Nanobody design against a RelE/StbE family toxin

The target is a type II toxin-antitoxin system mRNA interferase toxin of the RelE/StbE family, from Lactobacillales.

Target sequence: MAKYTVEFLESFEKSLKKLDRETQRKIMKWINQHLHNVDFPTKPGKVLTGNLDSYVRFRPLKNYRVIALVEENIFKIICVNVGHRSDIYKRLDI

Starting nanobody, numbered sequentially along the chain: DVQLVESGGGLVQPGGSLRLSCAASESKLRLHNLAWYRQGPGEQRELVAVIFILGLELYADSVKGRFTISRDNAKNMVYLLMSNLRPEDTAVYYCNRLFEPPWGQGTQVTVSS

Modelled complex:
């Protein structure tokens, strides 16, 4: 039963493009398996900042993070940025 | 509000080539991340290729080096150029916005001698 849809901002694409091809593929596979058509998208992640729309951090691979906005009112997960765990907060402008 | 209609499938011999087309009913195809999927007999639907809005292309390992996704925003078309086709590429192929329902009817590709 599909509940949430996944969308990608251009910022996500830009950050994804900086990673090697194998990492790009693994991250997209993880998103397809764990975020696409799910009921509870915040469960596999950690909430970062509180507002009407919340940011959640996901760990698709040991050393990589995906930052997303989860809009519960419209059942959307909006992927904002992706990067190495050591760099992820340098790329965010939250 | 974008409907996508697949075409270009058919019967082809192993080693052959085929170009699938996907026509958008509206002129805003350039605003979407687009993907081709396939589903073989008795199999689950597999993500085959992605083309993002800014042009990044990603491919499944099973088709890497043999398939090329492209888009023509002027014609509102998405293409999948398939080369060096193998029997295991036999499937119904679907074009859609990345991770979006609904699905069209697809186009059948059959690779057989």
């Amino acid at each position: 039963m599909a509940k949430y849809t996944v969308e990608f901002l251009e910022s996500f694409e830009k950050s994804l493009k900086k990673l090697d091809r194998e990492t790009q593929r693994k991250i997209m596979k993880w998103i397809n398996q764990h975020l696409h058509n799910v009921d509870f998208p915040t469960k596999p992640g950690k909430v970062l900042t509180g507002n009407l729309d919340s940011y959640v951090r996901f760990r698709p691979l040991k050393n990589y993070r995906v930052i997303a906005l989860v809009e519960e009112n419209i059942f959307k997960i909006i992927c904002v940025n992706v990067g190495h765990r050591s760099d992820i907060y340098k790329r965010l402008d939250i | 509000d974008v409907q996508l209609v697949e075409s270009g499938g058919g019967l082809v011999q192993p080693g052959g080539s085929l170009r699938l087309s996907c026509a958008a009913s509206e002129s805003k195809l350039r605003l979407h991340n687009l993907a081709w999927y396939r589903q073989g007999p008795g199999e689950q639907r597999e993500l085959v290729a992605v083309i993002f809005i800014l042009g990044l292309e990603l491919y499944a390992d099973s088709v890497k080096g043999r398939f090329t996704i492209s888009r023509d925003n002027a014609k509102n078309m998405v293409y999948l150029l398939m080369s060096n086709l193998r029997p295991e590429d036999t499937a119904v192929y679907y074009c859609n916005r990345l991770f979006e329902p609904p699905w069209g009817q697809g186009t059948q590709v059959t690779v057989s001698s």

All structures and binding outcomes here come from prediction, and none has been measured.

The first design carries L98T in the binder's CDR3. As far as binding the target goes, the mutation is predicted to be detrimental. L98 rests against F8 on a target strand, and threonine still reaches that ring. New contacts appear elsewhere, including a salt bridge from binder E100 to target K76, but they do not compensate. A smaller, more polar side chain probably makes a poorer partner for F8, and the starting nanobody remains the parent sequence.

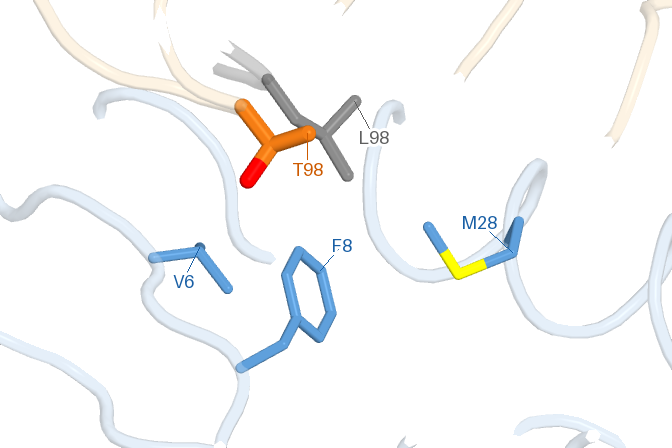
L98T beside target V6, F8 and M28, with the old side chain in gray, the new one in orange and the target's residues in blue. These views use one predicted model apiece and draw its polar contacts as dashes; a bond that most other predictions lack is treated as absent in the text.

Variant F99N, at the next CDR3 position, shows a loss in predicted affinity. F99 lies across a largely nonpolar patch formed by target V6, F8, M28, I31, N32 and H36. Asparagine holds on to H36 alone. The salt bridge from binder E100 to target K76 appears again, but the lost ring packing seems to matter more, and F99 stays.

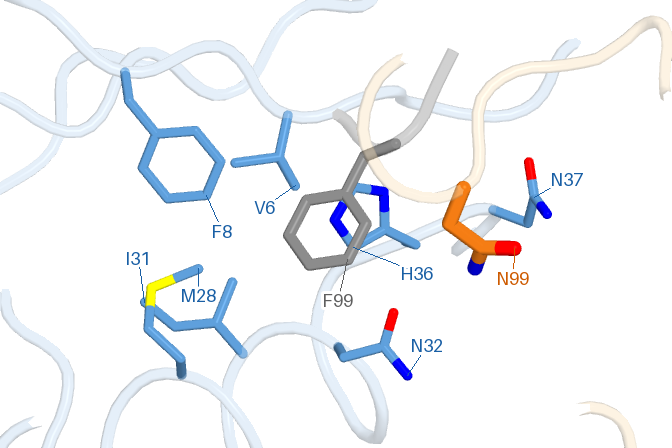
F99N with target V6, F8, M28, I31, N32, H36 and N37.

With I53K, in CDR2, predicted binding improves. Both the old and the new residue make a backbone hydrogen bond to target E13, so the direct contacts do not explain the gain. One possibility is that a positive charge suits the acidic surroundings of target E10 and E13 better than a hydrophobic side chain does. I53K becomes part of the parent sequence.

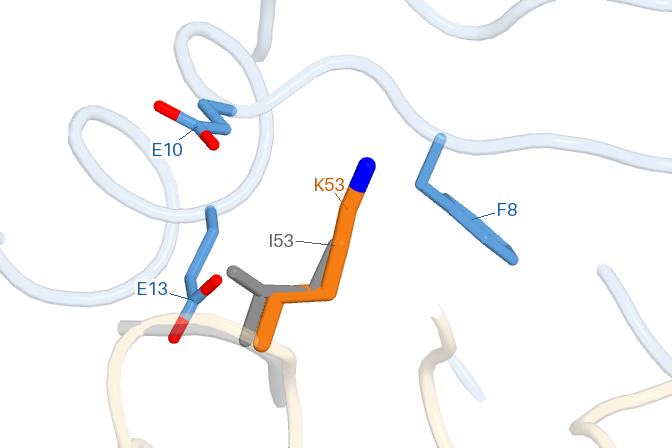
I53K near target F8, E10 and E13.

Versus this new parent sequence, the CDR2 mutation L54T is predicted to bind far worse. L54 lies along a target helix, against E10, E13 and K14, and forms a backbone hydrogen bond to E13. With threonine, the binder cannot be placed reliably on the target. Charged side chains have nonpolar stems that leucine can cover, and the shorter threonine may be unable to do so. L54 is kept.

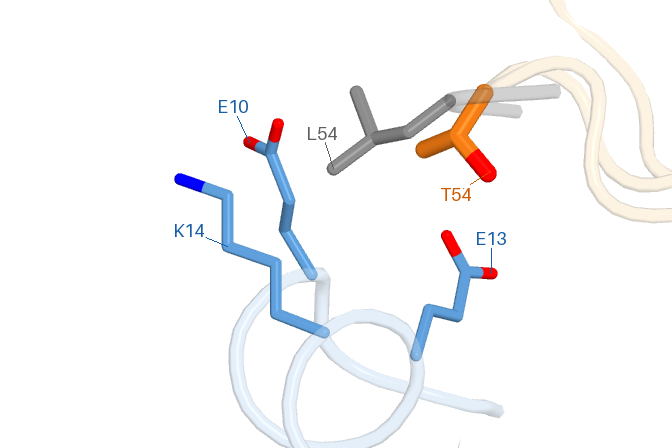
L54T with target E10, E13 and K14.

For predicted binding to the target, K53R is neutral. Arginine keeps the backbone hydrogen bond to target E13, and it also leans on target E10 and forms a salt bridge with it. The added contacts bring no clear benefit, which would fit a position where either positive side chain is enough. The parent sequence keeps lysine.

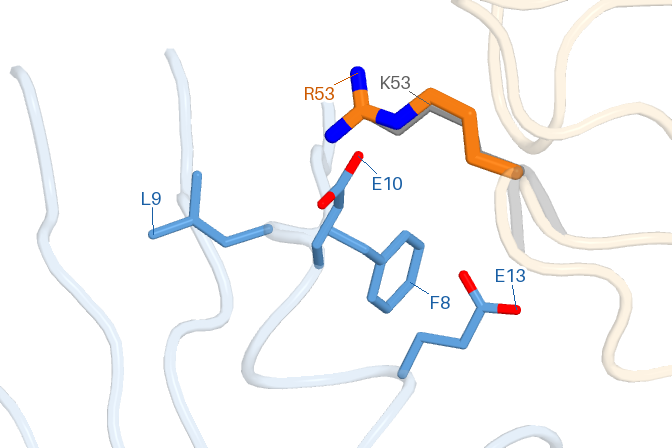
K53R near target F8, L9, E10 and E13.

As far as the modelled binding goes, Y59W in CDR2 is also neutral. Y59 only grazes target R25, and tryptophan brushes both R21 and R25 without settling against either. The position appears too peripheral for a larger ring to help, and the mutation is not carried forward.

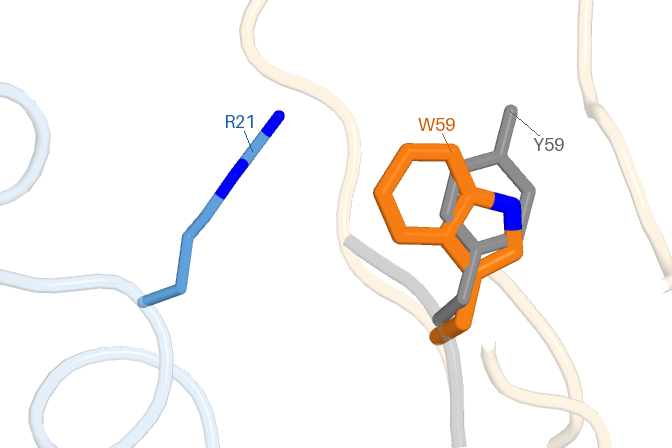
Y59W near target R21.

Variant E57Q, also in CDR2, gives no real change in predicted affinity. E57 makes a backbone hydrogen bond to target R21, and glutamine preserves it. Removing the negative charge costs little even with an arginine nearby, which suggests that the side chain adds little here. E57 stays in the parent sequence.

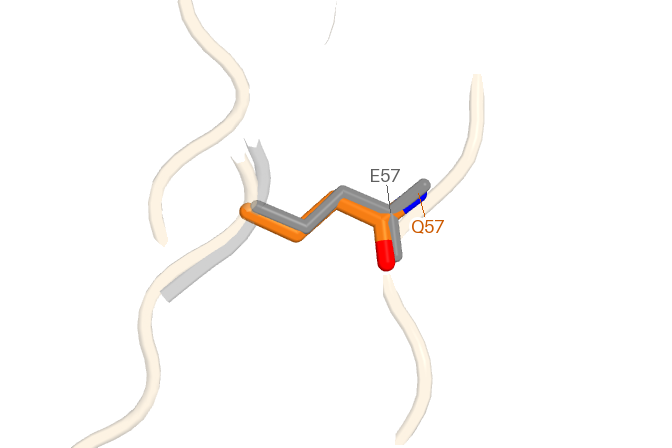
E57Q, with no target residue close enough to be drawn.

With N33L, in CDR1, predicted binding suffers badly. N33 makes only glancing contact with target F8 and E13. Leucine presses directly on F8, but binder F52 then loses its contact with F8, and binder F99 loses its contact with target M28. The leucine seems to crowd two aromatic residues out of better interactions, so N33 is retained.

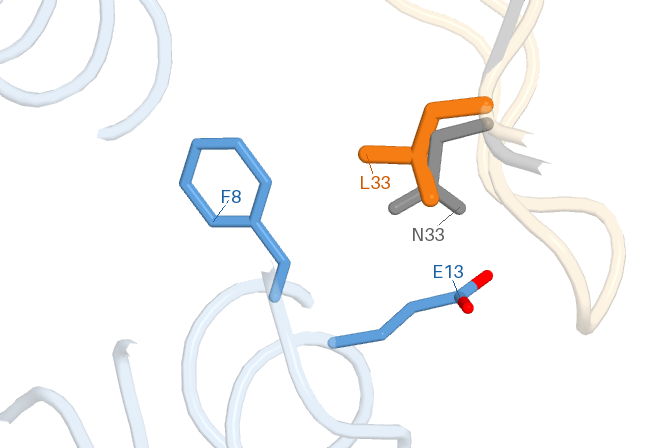
N33L beside target F8 and E13.

Versus the parent sequence, L56I in CDR2 is expected to bind much worse. L56 sits against E13, L16 and K17 on the target helix and makes a backbone hydrogen bond to E13. Isoleucine keeps all of this, and the binder's framework residue L47 even gains a contact with target N32. The contacts do not account for the loss. Branching closer to the backbone may strain the loop or spoil a close fit, and the mutation is dropped.

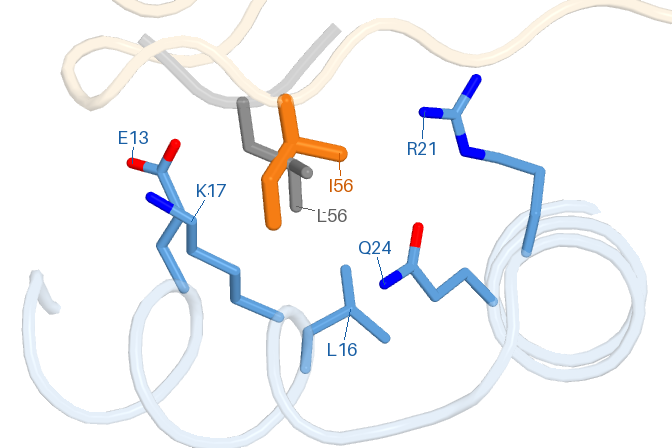
L56I with target E13, L16, K17, R21 and Q24.

For binding to the target, L56R is predicted to be strongly detrimental. Where leucine fits against target E13, L16 and K17, arginine leaves the complex without a dependable modelled arrangement. A long, positive side chain is plausibly a poor match for the nonpolar L16 and the positive K17. Since isoleucine also fares badly, the site appears to select for leucine's shape as well as its hydrophobicity. L56 stays.

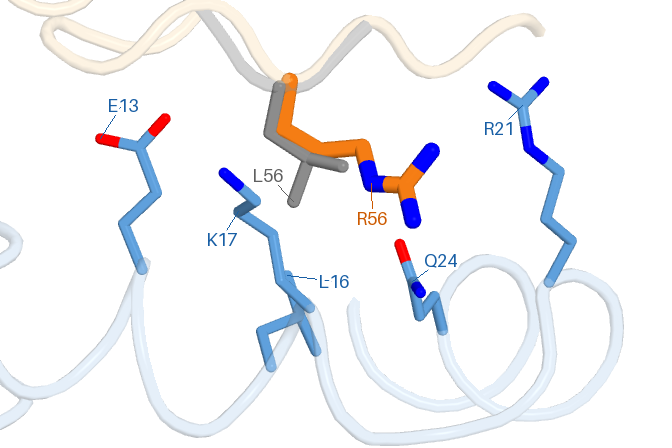
L56R with target E13, L16, K17, R21 and Q24.

The next design carries F99A, which is detrimental as far as predicted binding goes. In the parent sequence, F99 covers the target patch from V6 and F8 across to H36 and also makes a backbone hydrogen bond to H36. Alanine only skims target T5, V6 and H36. A small nonpolar residue falls short just as the polar asparagine does, which points to a need for a large side chain. F99 is kept.

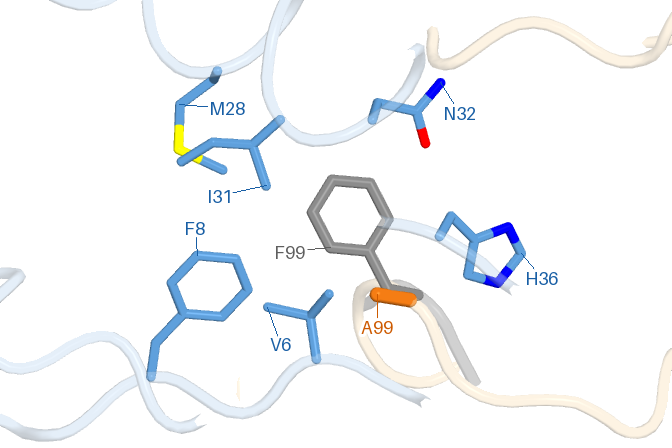
F99A with target V6, F8, M28, I31, N32 and H36.

Variant L58Y, in CDR2, shows a gain in predicted affinity. Leucine contacts Q24 and M28 on a target helix, whereas tyrosine lies against R25 and M28. An aromatic ring can pair well with both arginine and methionine. The surrounding interface shifts too: in the framework, binder L47 meets target N32 and binder D61 gains a salt bridge to target K29. Meanwhile binder F52 lets go of target L16, and binder F99 of target M28 and I31. The gain may come from the ring, the rearrangement or both. L58Y joins I53K in the parent sequence.

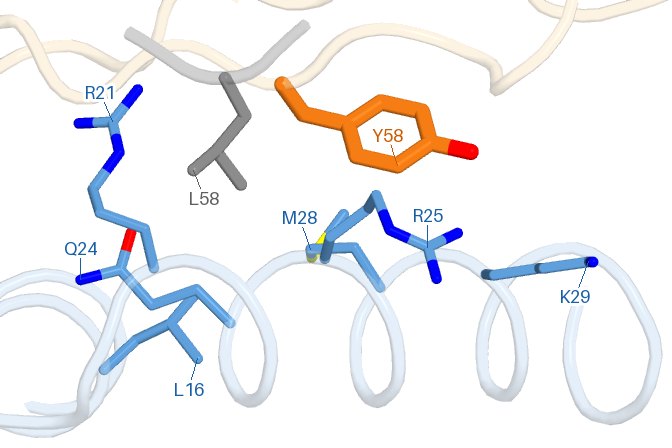
L58Y among target L16, R21, Q24, R25, M28 and K29.

With F52H, in CDR2, predicted binding suffers severely. F52 nestles against target F8, E13 and M28, spanning the strand and the helices. The histidine variant yields no trustworthy placement on the target. Its smaller, more polar ring is probably a poor substitute between F8 and M28, and the parent sequence is unchanged.

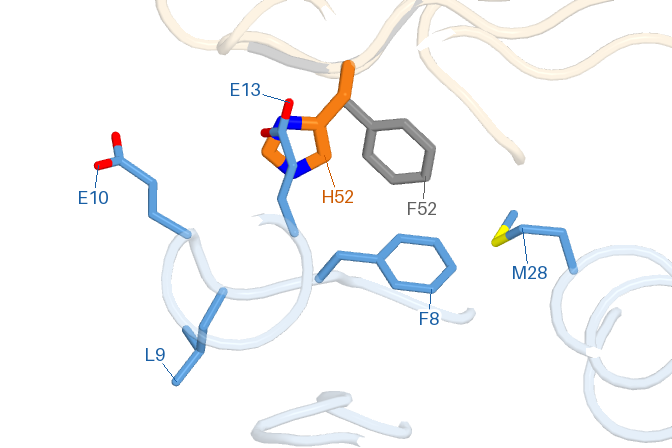
F52H, laid onto the earlier design's pose, with target F8, L9, E10, E13 and M28.

Versus the parent sequence, F52W is predicted to bind worse. Tryptophan keeps the contacts of phenylalanine and extends to target F12 and L16. However, binder L47 comes away from target N32, and the salt bridge from binder D61 to target K29 breaks. An unfavorable approach of binder E100 to target E7 also disappears, without rescuing the design. The larger ring may tilt the binder enough to lose its framework contacts, so F52 stays.

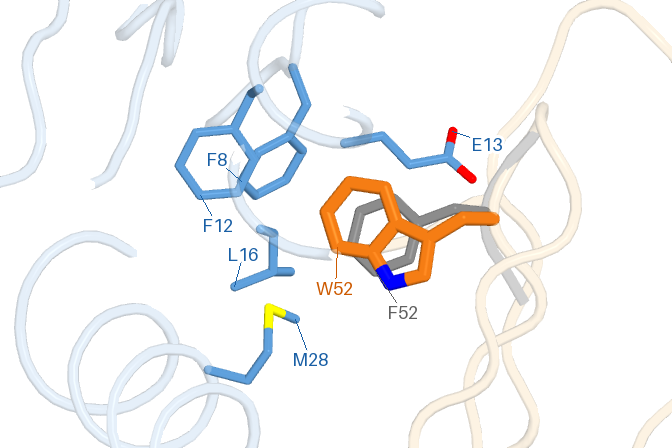
F52W with target F8, F12, E13, L16 and M28.

For binding to the target, F99Y is predicted to be neutral. Tyrosine keeps the ring against target V6, F8 and H36, trades packing on N32 for a hydrogen bond to it, and adds a backbone hydrogen bond to target T5. Given the losses with asparagine and alanine, the large ring looks like the important feature, and the new hydrogen bonds offer no clear advantage. The parent sequence keeps phenylalanine.

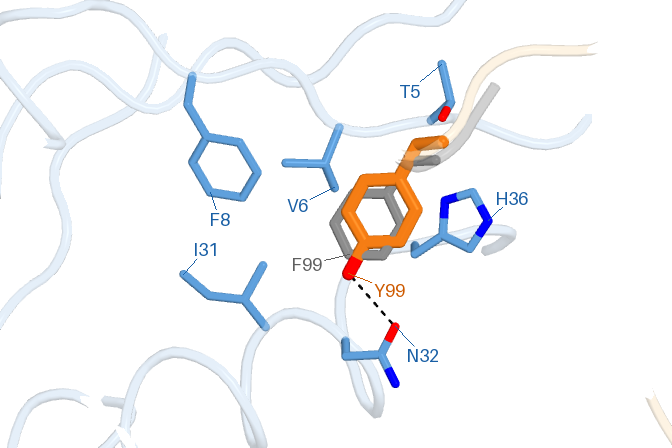
F99Y with target T5, V6, F8, I31, N32 and H36.

As far as binding the target goes, L34M in CDR1 is expected to be neutral. Neither leucine nor methionine makes a consistent contact with the target, so this conservative exchange probably leaves the interface alone. It is not carried forward.

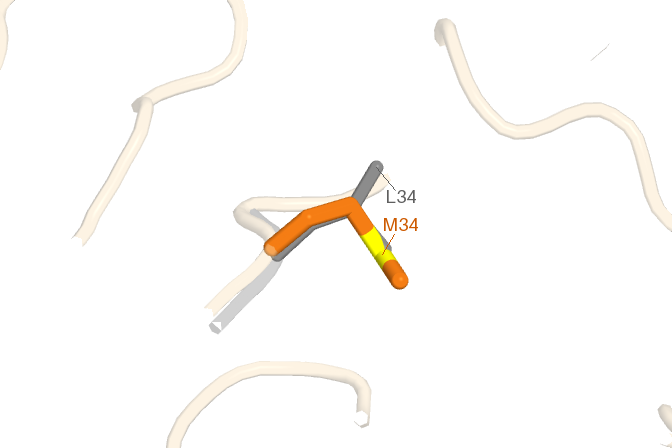
L34M, with no target residue close enough to be drawn.

The best design overall is the starting nanobody with I53K and L58Y. It is predicted to bind far better than the start, though confidence in its modelled interface is only moderate.

Final sequence: DVQLVESGGGLVQPGGSLRLSCAASESKLRLHNLAWYRQGPGEQRELVAVIFKLGLEYYADSVKGRFTISRDNAKNMVYLLMSNLRPEDTAVYYCNRLFEPPWGQGTQVTVSS

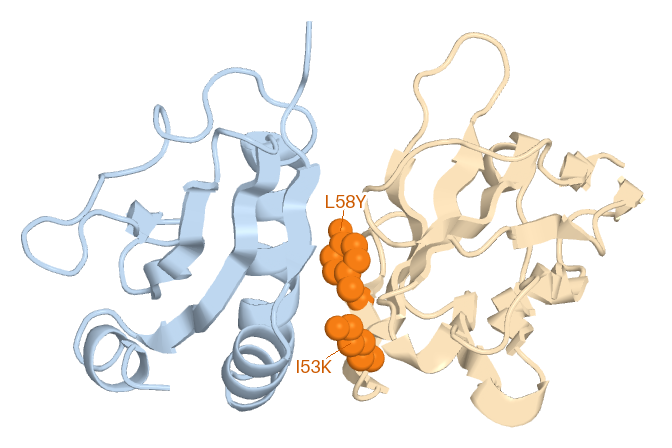
The whole final complex, with the target in pale blue, the binder in pale orange and the side chains that differ from the start as orange spheres.

The predictions favor a binder whose CDR2 follows the target helix from E10 to K17, with backbone hydrogen bonds from binder residues 53 to 56 converging on target E13. In this loop they favor leucine at 54 and 56 and a positive side chain at 53, either lysine or arginine, near target E10. Tyrosine is preferred to leucine at 58, against target R25 and M28, and it comes with framework support from binder L47 on target N32 and from binder D61 paired with target R25 and K29.

Around target F8, the predictions favor well-fitted hydrophobic side chains on the binder: phenylalanine at 52, leucine at 98, and phenylalanine or tyrosine at 99, reaching from target V6 to H36. Binder positions 34, 57 and 59 are indifferent to the substitutions tried.

The changes to avoid, on these predictions, are smaller or more polar replacements at 52, 54, 98 and 99, and isoleucine or arginine at 56. Tryptophan at 52 and leucine at 33 are also disfavored, as each gains contacts of its own while neighboring parts of the binder lose theirs.